# Side-chain changes in a minibinder against ribosomal protein bL9

The target was bL9, a protein of the large ribosomal subunit, from Bacteroidota. The sequence used may represent a single domain of it.

Target sequence: MEVILKEDVPNLGYKDDIVNVKRGYGRNYLIPQGKAYIATESAKKVLAENLKQRAHKIEKIKNEAQELAGKLEGVSLTIGAKTSSTGTIFGSVTNIQIADALKEKGFDIDRKLIVIKDSVKEVGAYKATVKLHKEVSVEIPFEVVSE

Starting minibinder, 94 residues: SGYVPLSKMTMEQAVAYLERRFAEATLSDAQKLFVRSGLARAKELIRLIKAETGSKRKAAYKDKFWRIGALVYDVLDDPYDPNFDPEYYMSFLN

A model of the two together, with the target as the first chain:
Amino acid sequence: MEVILKEDVPNLGYKDDIVNVKRGYGRNYLIPQGKAYIATESAKKVLAENLKQRAHKIEKIKNEAQELAGKLEGVSLTIGAKTSSTGTIFGSVTNIQIADALKEKGFDIDRKLIVIKDSVKEVGAYKATVKLHKEVSVEIPFEVVSE
Amino acid sequence: SGYVPLSKMTMEQAVAYLERRFAEATLSDAQKLFVRSGLARAKELIRLIKAETGSKRKAAYKDKFWRIGALVYDVLDDPYDPNFDPEYYMSFLN
Repeated sequence: MEVILKEDVPNLGYKDDIVNVKRGYGRNYLIPQGKAYIATESAKKVLAENLKQRAHKIEKIKNEAQELAGKLEGVSLTIGAKTSSTGTIFGSVTNIQIADALKEKGFDIDRKLIVIKDSVKEVGAYKATVKLHKEVSVEIPFEVVSE
Repeated sequence: SGYVPLSKMTMEQAVAYLERRFAEATLSDAQKLFVRSGLARAKELIRLIKAETGSKRKAAYKDKFWRIGALVYDVLDDPYDPNFDPEYYMSFLN
């Protein structure tokens, strides 16, 4: 009998494998123990479609992130801050201000994706990292100026 | 037909059923060895399950019992299988 594995089974196969087994092993062990189900034509079609959708969805999300990263290349920002006479910043430069500056340039980026690694204490040039995807990030230069 | 799956039996009922099938079967010497050894191991697992207090180990013994029972059933259900591999079957009894 042909079955689809619901989990890895030692000496038989991995989750989502379609395997042939003897009737006793399938009907008396694999199926009752919840380790497999019968590989009907309908079940095989559903499995194939689910595998396609997972692979397609993952690739689509990554490609969209790469496209956005390409559009963000060459973008630079200017952030105004209140400073002392020596250029020391009062308060902080936050990812909210970077997100707002990006929005003014036509990029609607969730502030949670923006990371500022450096401690911004003075006027000057810095970089923010926009994490668009696990494998896709872009660095955005920004300059802090005295308002 | 009067087929009753092993999974609907108690462990003791499953062993008794398989023993009756074995007594009526015409098997090769290698098949007889596996079935006899498999039934002996299944009876040992019943004793281990009854004595075991740890839930994880008890579940592991039960899983092994039903796996062995299903393999014994397969040998009894197809005694003329030209592809019977005694080393493969015996490996499940360790």

The site centred on a helical stretch of the target bearing Arg23, Gly24, Tyr25, Arg27, Asn28, Tyr29, Pro32 and Gln33, bordered by the loop residues Pro10, Asn11, Lys22 and Lys35. The starting binder met this basic, partly aromatic surface with its N-terminal loop, its third helix and the loop after that helix. All structures were models, and effects on binding were computed from them rather than measured. Each design was compared with its parent, the highest-ranked sequence up to that point.

## 1. Asp63→Leu

Replacing Asp63 with leucine in the binder's third helix lowered predicted affinity. The aspartate had lain against target Tyr29, hydrogen-bonded to it and formed a salt bridge with target Lys35. Leucine can make neither polar interaction, which probably accounted for the loss, although the variant could not be placed reliably on the target. The starting design remained the parent.

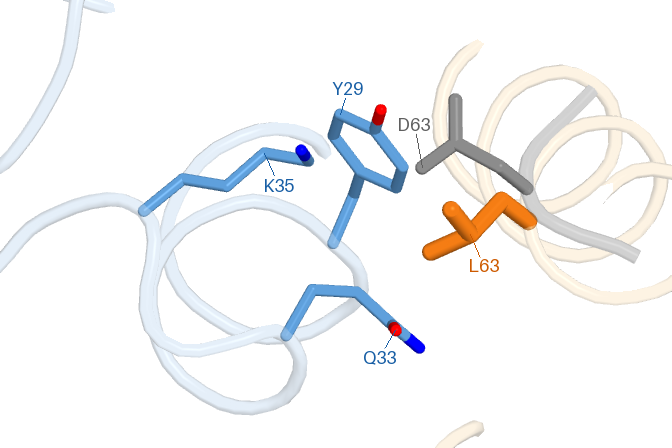
Asp63→Leu beside target Tyr29, Gln33 and Lys35, with the old side chain in gray, the new one in orange and target residues in blue. Only one of the repeated predictions is pictured each time, with dashes for its possible hydrogen bonds; the text counts only contacts that most of the models share.

## 2. Asp77→Glu

The Asp77→Glu design ranked about level with the parent and was not carried forward. At the end of helix 3, the aspartate had paired with target Arg23, whereas the longer glutamate found no lasting partner. Elsewhere, binder Arg67 settled against target Tyr25 and binder Phe92 against target Asn11, perhaps offsetting the lost salt bridge.

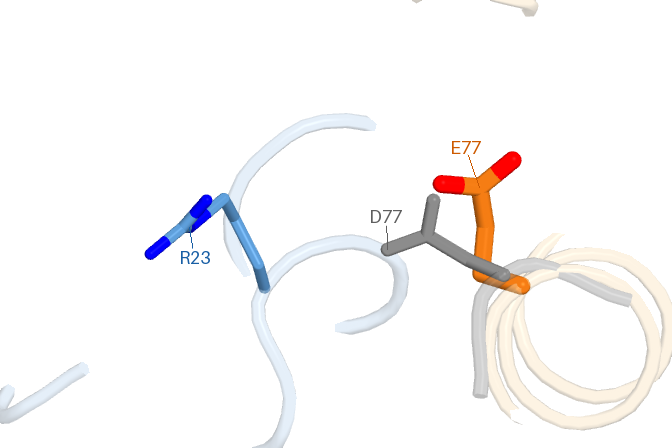
Asp77→Glu, shown with target Arg23.

## 3. Phe92→Arg

Phe92→Arg, in the binder's fourth helix, was predicted to improve binding. Phenylalanine had only grazed target Asn11; arginine rested against it and hydrogen-bonded to target Tyr25. A long, flexible donor appeared to suit this polar edge better than a hydrophobic ring, even though binder Arg67 gave up its hydrogen bonds to Tyr25 and the backbone of target Pro10. This design became the parent.

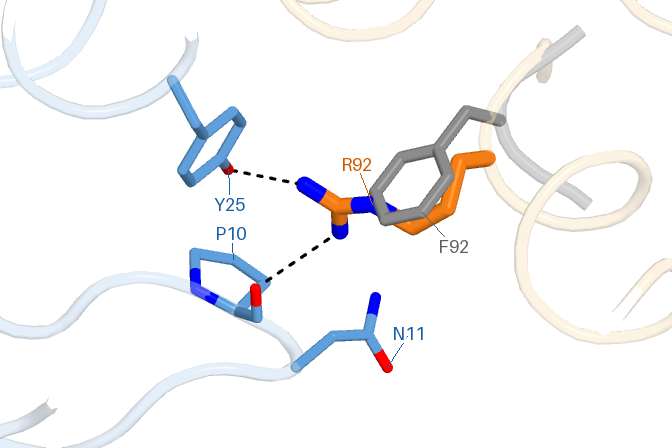
Phe92→Arg near target Pro10, Asn11 and Tyr25.

## 4. Asp78→Ala

With Asp78→Ala, in the loop after helix 3, the binder underperformed in silico. The aspartate's salt bridge to target Lys22 disappeared, and alanine made no sustained contact in its place. The hydrogen bond from binder Arg92 to target Tyr25 was also lost, so the cost may not have been purely local. Asp78 was retained.

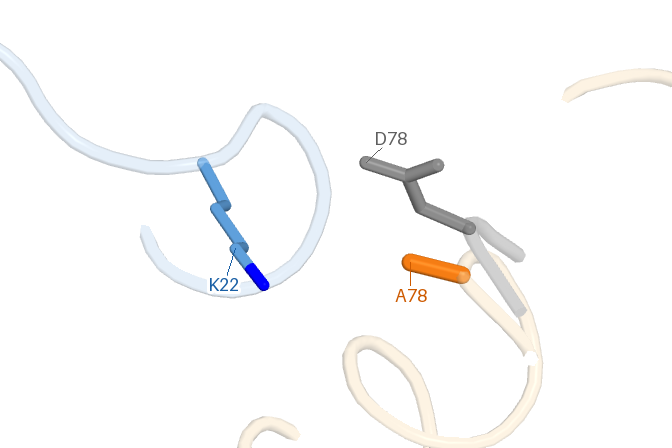
Asp78→Ala, shown with target Lys22.

## 5. Arg67→Trp

Predicted affinity was far lower after Arg67→Trp, and the change was rejected. In the parent, this helix 3 arginine lay against target Tyr29. The variant gave no dependable bound arrangement, so the cause remained uncertain, but a broad, rigid indole may not have fitted where a slender, flexible chain had.

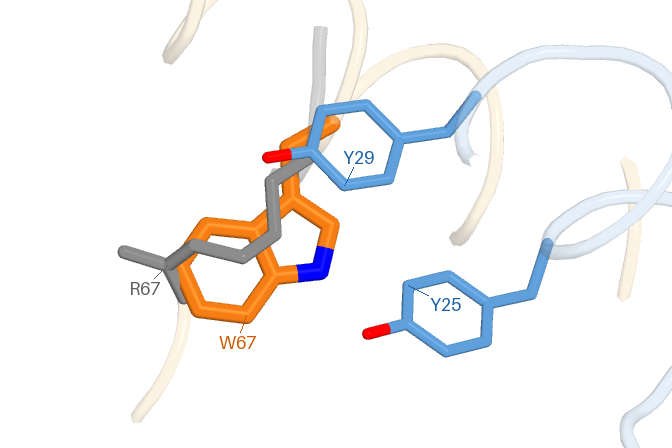
Arg67→Trp beside target Tyr25 and Tyr29.

## 6. Asp78→Lys

Asp78→Lys ranked far below the parent. It put a positive charge where the binder loop had formed a salt bridge with target Lys22, and the complex could no longer be modelled with confidence. Together with the alanine result, this suggested that removing the acid cost an attraction and that reversing its charge added repulsion. The parent was unchanged.

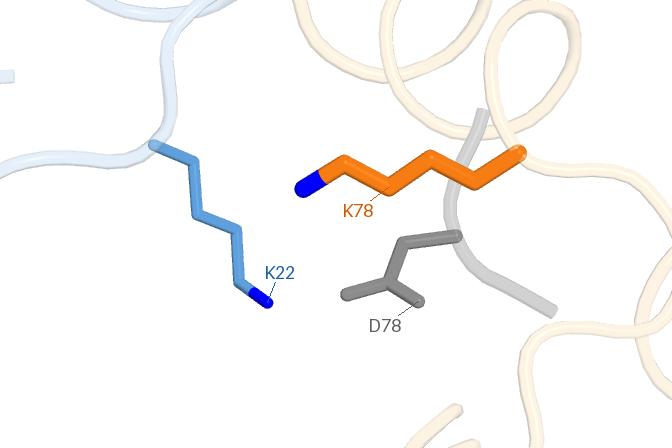
Asp78→Lys, shown with target Lys22.

## 7. Tyr3→Trp

Exchanging Tyr3 for tryptophan in the binder's N-terminal loop left predicted affinity essentially unchanged. Tyrosine had leaned on target Arg27 and hydrogen-bonded to its backbone and to target Asn28. Tryptophan lacked those bonds but spread across target Arg23, Arg27 and Asn28, so wider packing may have balanced the polar loss. Tyr3 stayed in the parent.

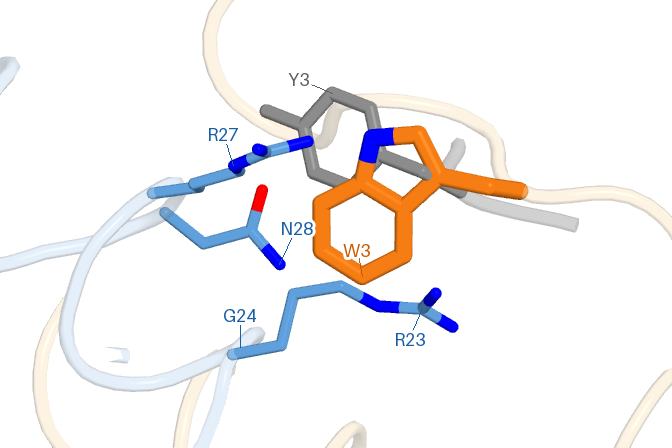
Tyr3→Trp among target Arg23, Gly24, Arg27 and Asn28.

## 8. Pro5→Asp

The Pro5→Asp design outperformed its parent in silico. Proline, also in the N-terminal loop, had merely brushed target Asn28, and aspartate made similarly faint contact with target Arg27 and Asn28, while binder Tyr3 gained packing against Asn28. These small differences did not clearly explain the result; an added negative charge near a basic surface, or a freer backbone, may have helped. Asp5 was carried forward alongside Arg92.

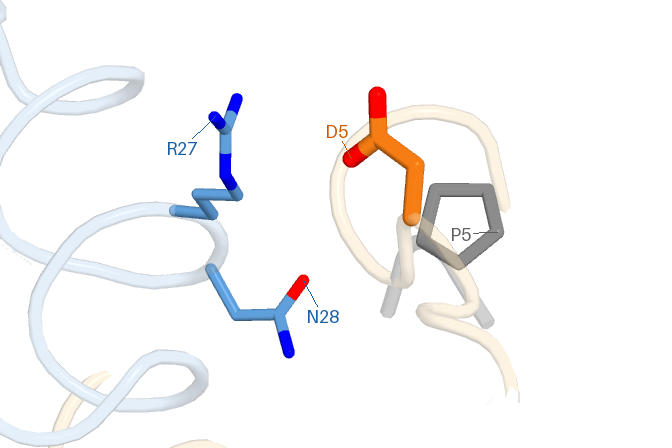
Pro5→Asp near target Arg27 and Asn28.

## 9. Arg92→Ser

Arg92→Ser was predicted to impair binding. The arginine's hydrogen bond to target Tyr25 vanished, and serine, presumably too short to reach from helix 4, kept no stable contact with the target. Binder Arg67 now bonded to and lay against Tyr25, but this apparently did not compensate. The parent kept Arg92.

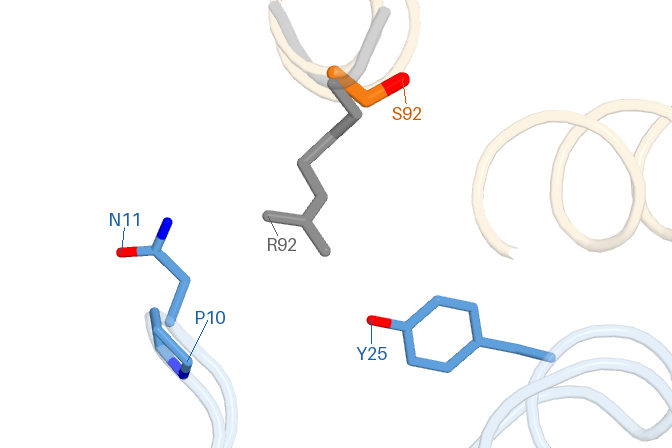
Arg92→Ser, shown with target Pro10, Asn11 and Tyr25.

## 10. Ala70→Leu

Enlarging Ala70 to leucine gave a much lower predicted affinity, and the design was set aside. The alanine methyl group, on helix 3, had nestled against target Tyr25 and Asn28. No trustworthy complex emerged for the variant. The likeliest reading was that the two helices approached too closely here to admit a larger, branched side chain.

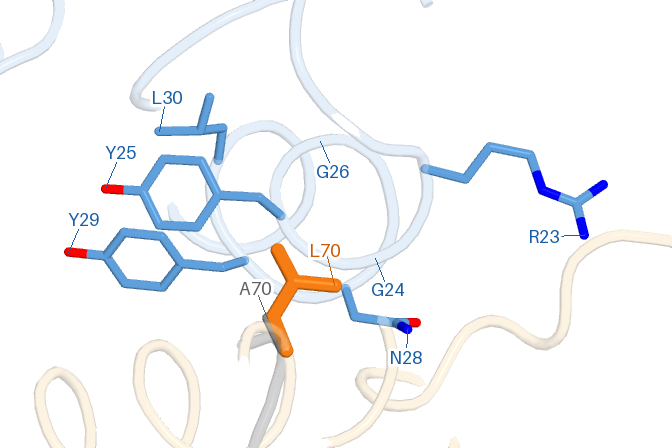
Ala70→Leu laid onto the parent's pose, with target residues including Gly24, Tyr25, Asn28 and Tyr29.

## 11. Asp74→Gln

Asp74→Gln underperformed by a wide margin in silico and was not adopted. From helix 3, the aspartate had touched target Lys22 and Gly24 and hydrogen-bonded to the backbone of Gly24 and Tyr25. Backbone NH groups near the start of a helix are good partners for a carboxylate. Glutamine is both longer and neutral, and without a reliable model of its complex, either difference could have been responsible.

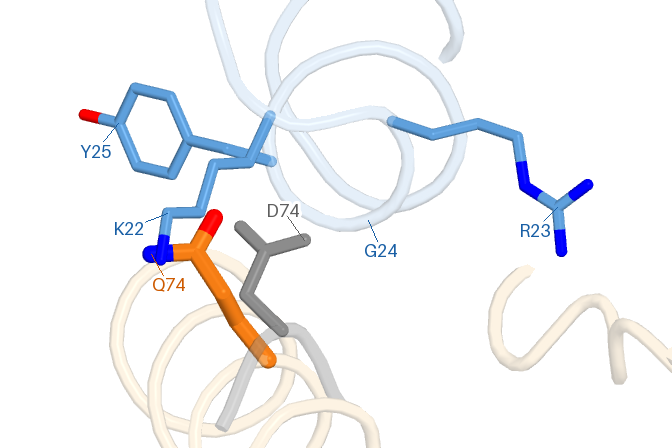
Asp74→Gln beside target Lys22, Arg23, Gly24 and Tyr25.

## 12. Arg92→Trp

The design carrying Arg92→Trp ranked lower than the parent. Tryptophan lost the hydrogen bond to target Tyr25 and only skimmed target Pro10 and Asn11. Since phenylalanine, serine and tryptophan had all fallen below arginine, neither bulk nor polarity alone seemed sufficient. Arginine, which was retained, may have been favored for its reach and charged donor group.

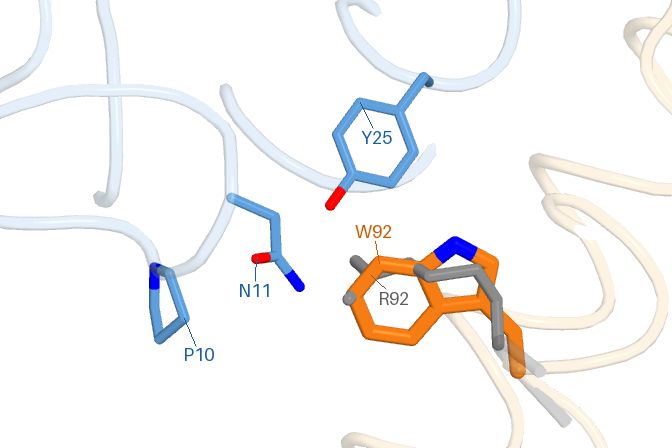
Arg92→Trp near target Pro10, Asn11 and Tyr25.

## 13. Gln13→Glu

Gln13→Glu made no appreciable difference to predicted binding and was not kept. This position lay in the binder's first helix, where neither side chain engaged the target. Extra negative charge thus seemed to offer little when placed away from the basic site.

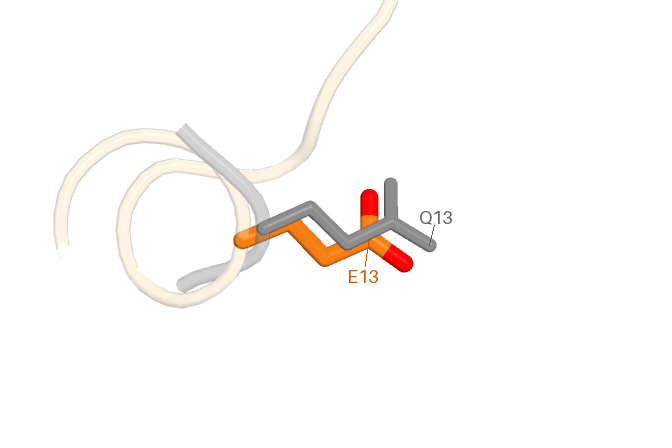
Gln13→Glu, with no target residue close enough to be drawn.

## 14. Ser7→Arg

Ser7→Arg was predicted to impair binding severely. Both side chains rested on target Pro32 from the N-terminal loop, so the contacts did not account for the drop. A large cation may have been poorly tolerated near target Arg27, or may have disturbed the loop, but both ideas were conjecture. Serine remained in place.

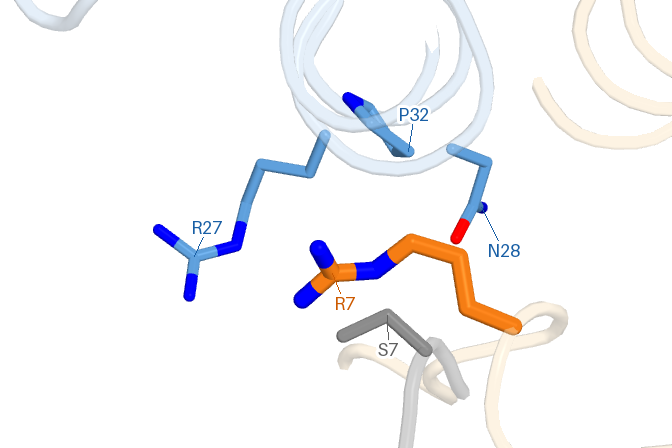
Ser7→Arg, shown with target Arg27, Asn28 and Pro32.

## 15. Tyr3→Phe

Predicted affinity was higher with Tyr3→Phe. Removing the hydroxyl eliminated the hydrogen bonds to target Asn28 and the Arg27 backbone, yet the ring still lay against both residues and now reached target Arg23 too. Those bonds therefore appeared dispensable. Tryptophan had touched the same residues without benefit, which suggested that the smaller ring fitted this surface better. The new parent carried Phe3, Asp5 and Arg92.

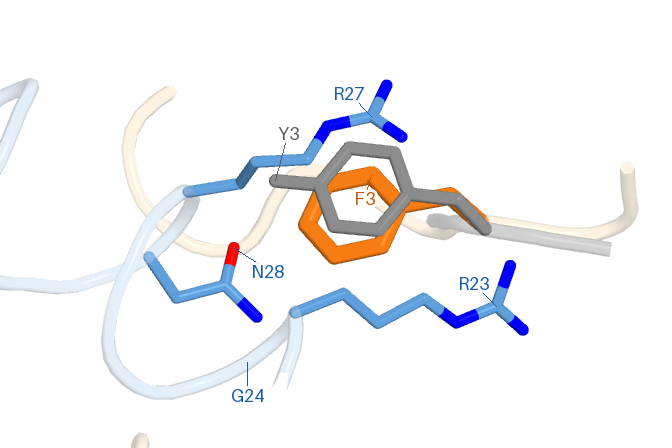
Tyr3→Phe among target Arg23, Gly24, Arg27 and Asn28.

## 16. Leu6→Ile

The Leu6→Ile design and its parent ranked about equally. Either loop residue sat against target Asn28 and hydrogen-bonded to it through the binder's main chain, which plausibly explained the tolerance of a different branching pattern. Binder Ser7 gained contact with Asn28, to no evident advantage, and leucine was kept.

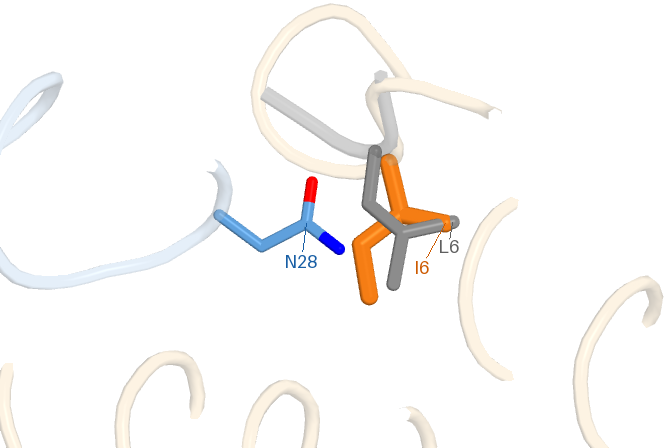
Leu6→Ile beside target Asn28.

## 17. Asp74→Glu

Lengthening Asp74 to glutamate sharply lowered predicted affinity. Glutamate still touched target Lys22, but lost the packing against target Gly24 and the hydrogen bonds to the Gly24 and Tyr25 backbone. A new contact between binder Ala70 and target Tyr29 did not rescue the design. Charge alone seemed inadequate without the shorter reach of aspartate, and the parent stood.

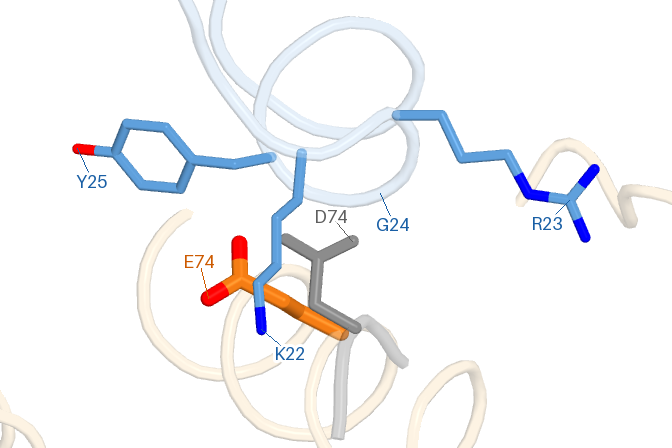
Asp74→Glu, shown with target Lys22, Arg23, Gly24 and Tyr25.

## 18. Asp74→Asn

Asp74→Asn ranked far lower than the parent and was discarded. Asparagine preserved the packing against target Lys22 and Gly24 and the hydrogen bonds to the Gly24 and Tyr25 backbone, while binder Trp66 gained contact with target Gln33. The contacts alone therefore did not explain the loss. Read alongside glutamine and glutamate, the result implied that this position needed both the length and the negative charge of aspartate.

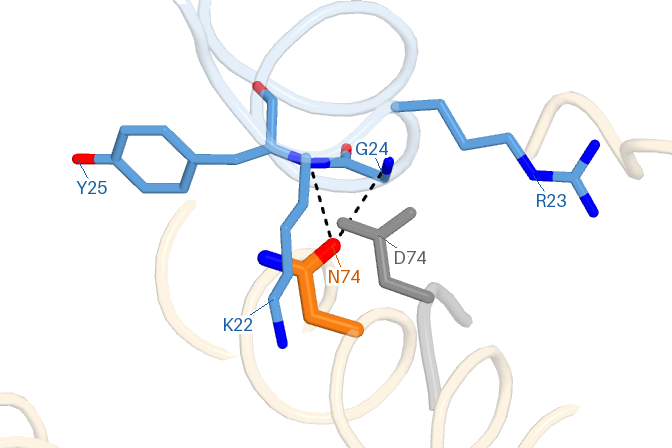
Asp74→Asn near target Lys22, Arg23, Gly24 and Tyr25.

## The final design and the preferences of the site

Design 15 was the best overall. It combined Tyr3→Phe, Pro5→Asp and Phe92→Arg, ranked far higher than the starting binder and had a confidently predicted interface.

Final sequence: SGFVDLSKMTMEQAVAYLERRFAEATLSDAQKLFVRSGLARAKELIRLIKAETGSKRKAAYKDKFWRIGALVYDVLDDPYDPNFDPEYYMSRLN

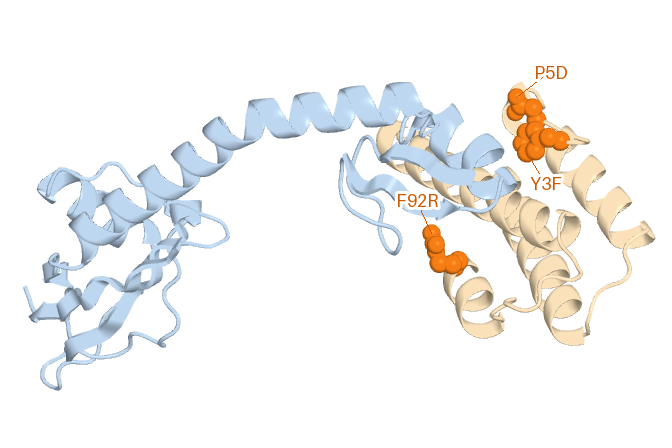
The whole final complex, with the target in pale blue, the binder in pale orange and the side chains that differ from the start as orange spheres.

The predictions favored a binder whose third helix fitted closely against the target helix. They called for aspartate specifically at position 74, facing the backbone of target Gly24 and Tyr25, and for the small Ala70 against target Tyr25 and Asn28. Beside target Tyr29, they preferred a flexible arginine at binder position 67 and an aspartate at 63, which also reached target Lys35. Binder Asp78 supplied a favored negative charge opposite target Lys22. Binder Leu71, Tyr73 and Asp81 also made contact but were never varied.

At the margins, the models favored arginine at binder position 92, reaching target Asn11 and Tyr25, phenylalanine at 3, lying across target Arg23, Arg27 and Asn28, and aspartate over proline at 5. Conservative changes at binder positions 6, 13 and 77 were neutral.

The largest predicted penalties came from added bulk at binder position 67 or 70, a positive side chain at 7 or 78, and every replacement tried for Asp74. Removing the acid at 63 or 78, or replacing Arg92, carried a smaller but clear cost. Overall, the predictions favored short acidic side chains placed at the target's lysines and exposed backbone, a compact residue where the helices met, and an aromatic ring and a long hydrogen-bond donor at the edges.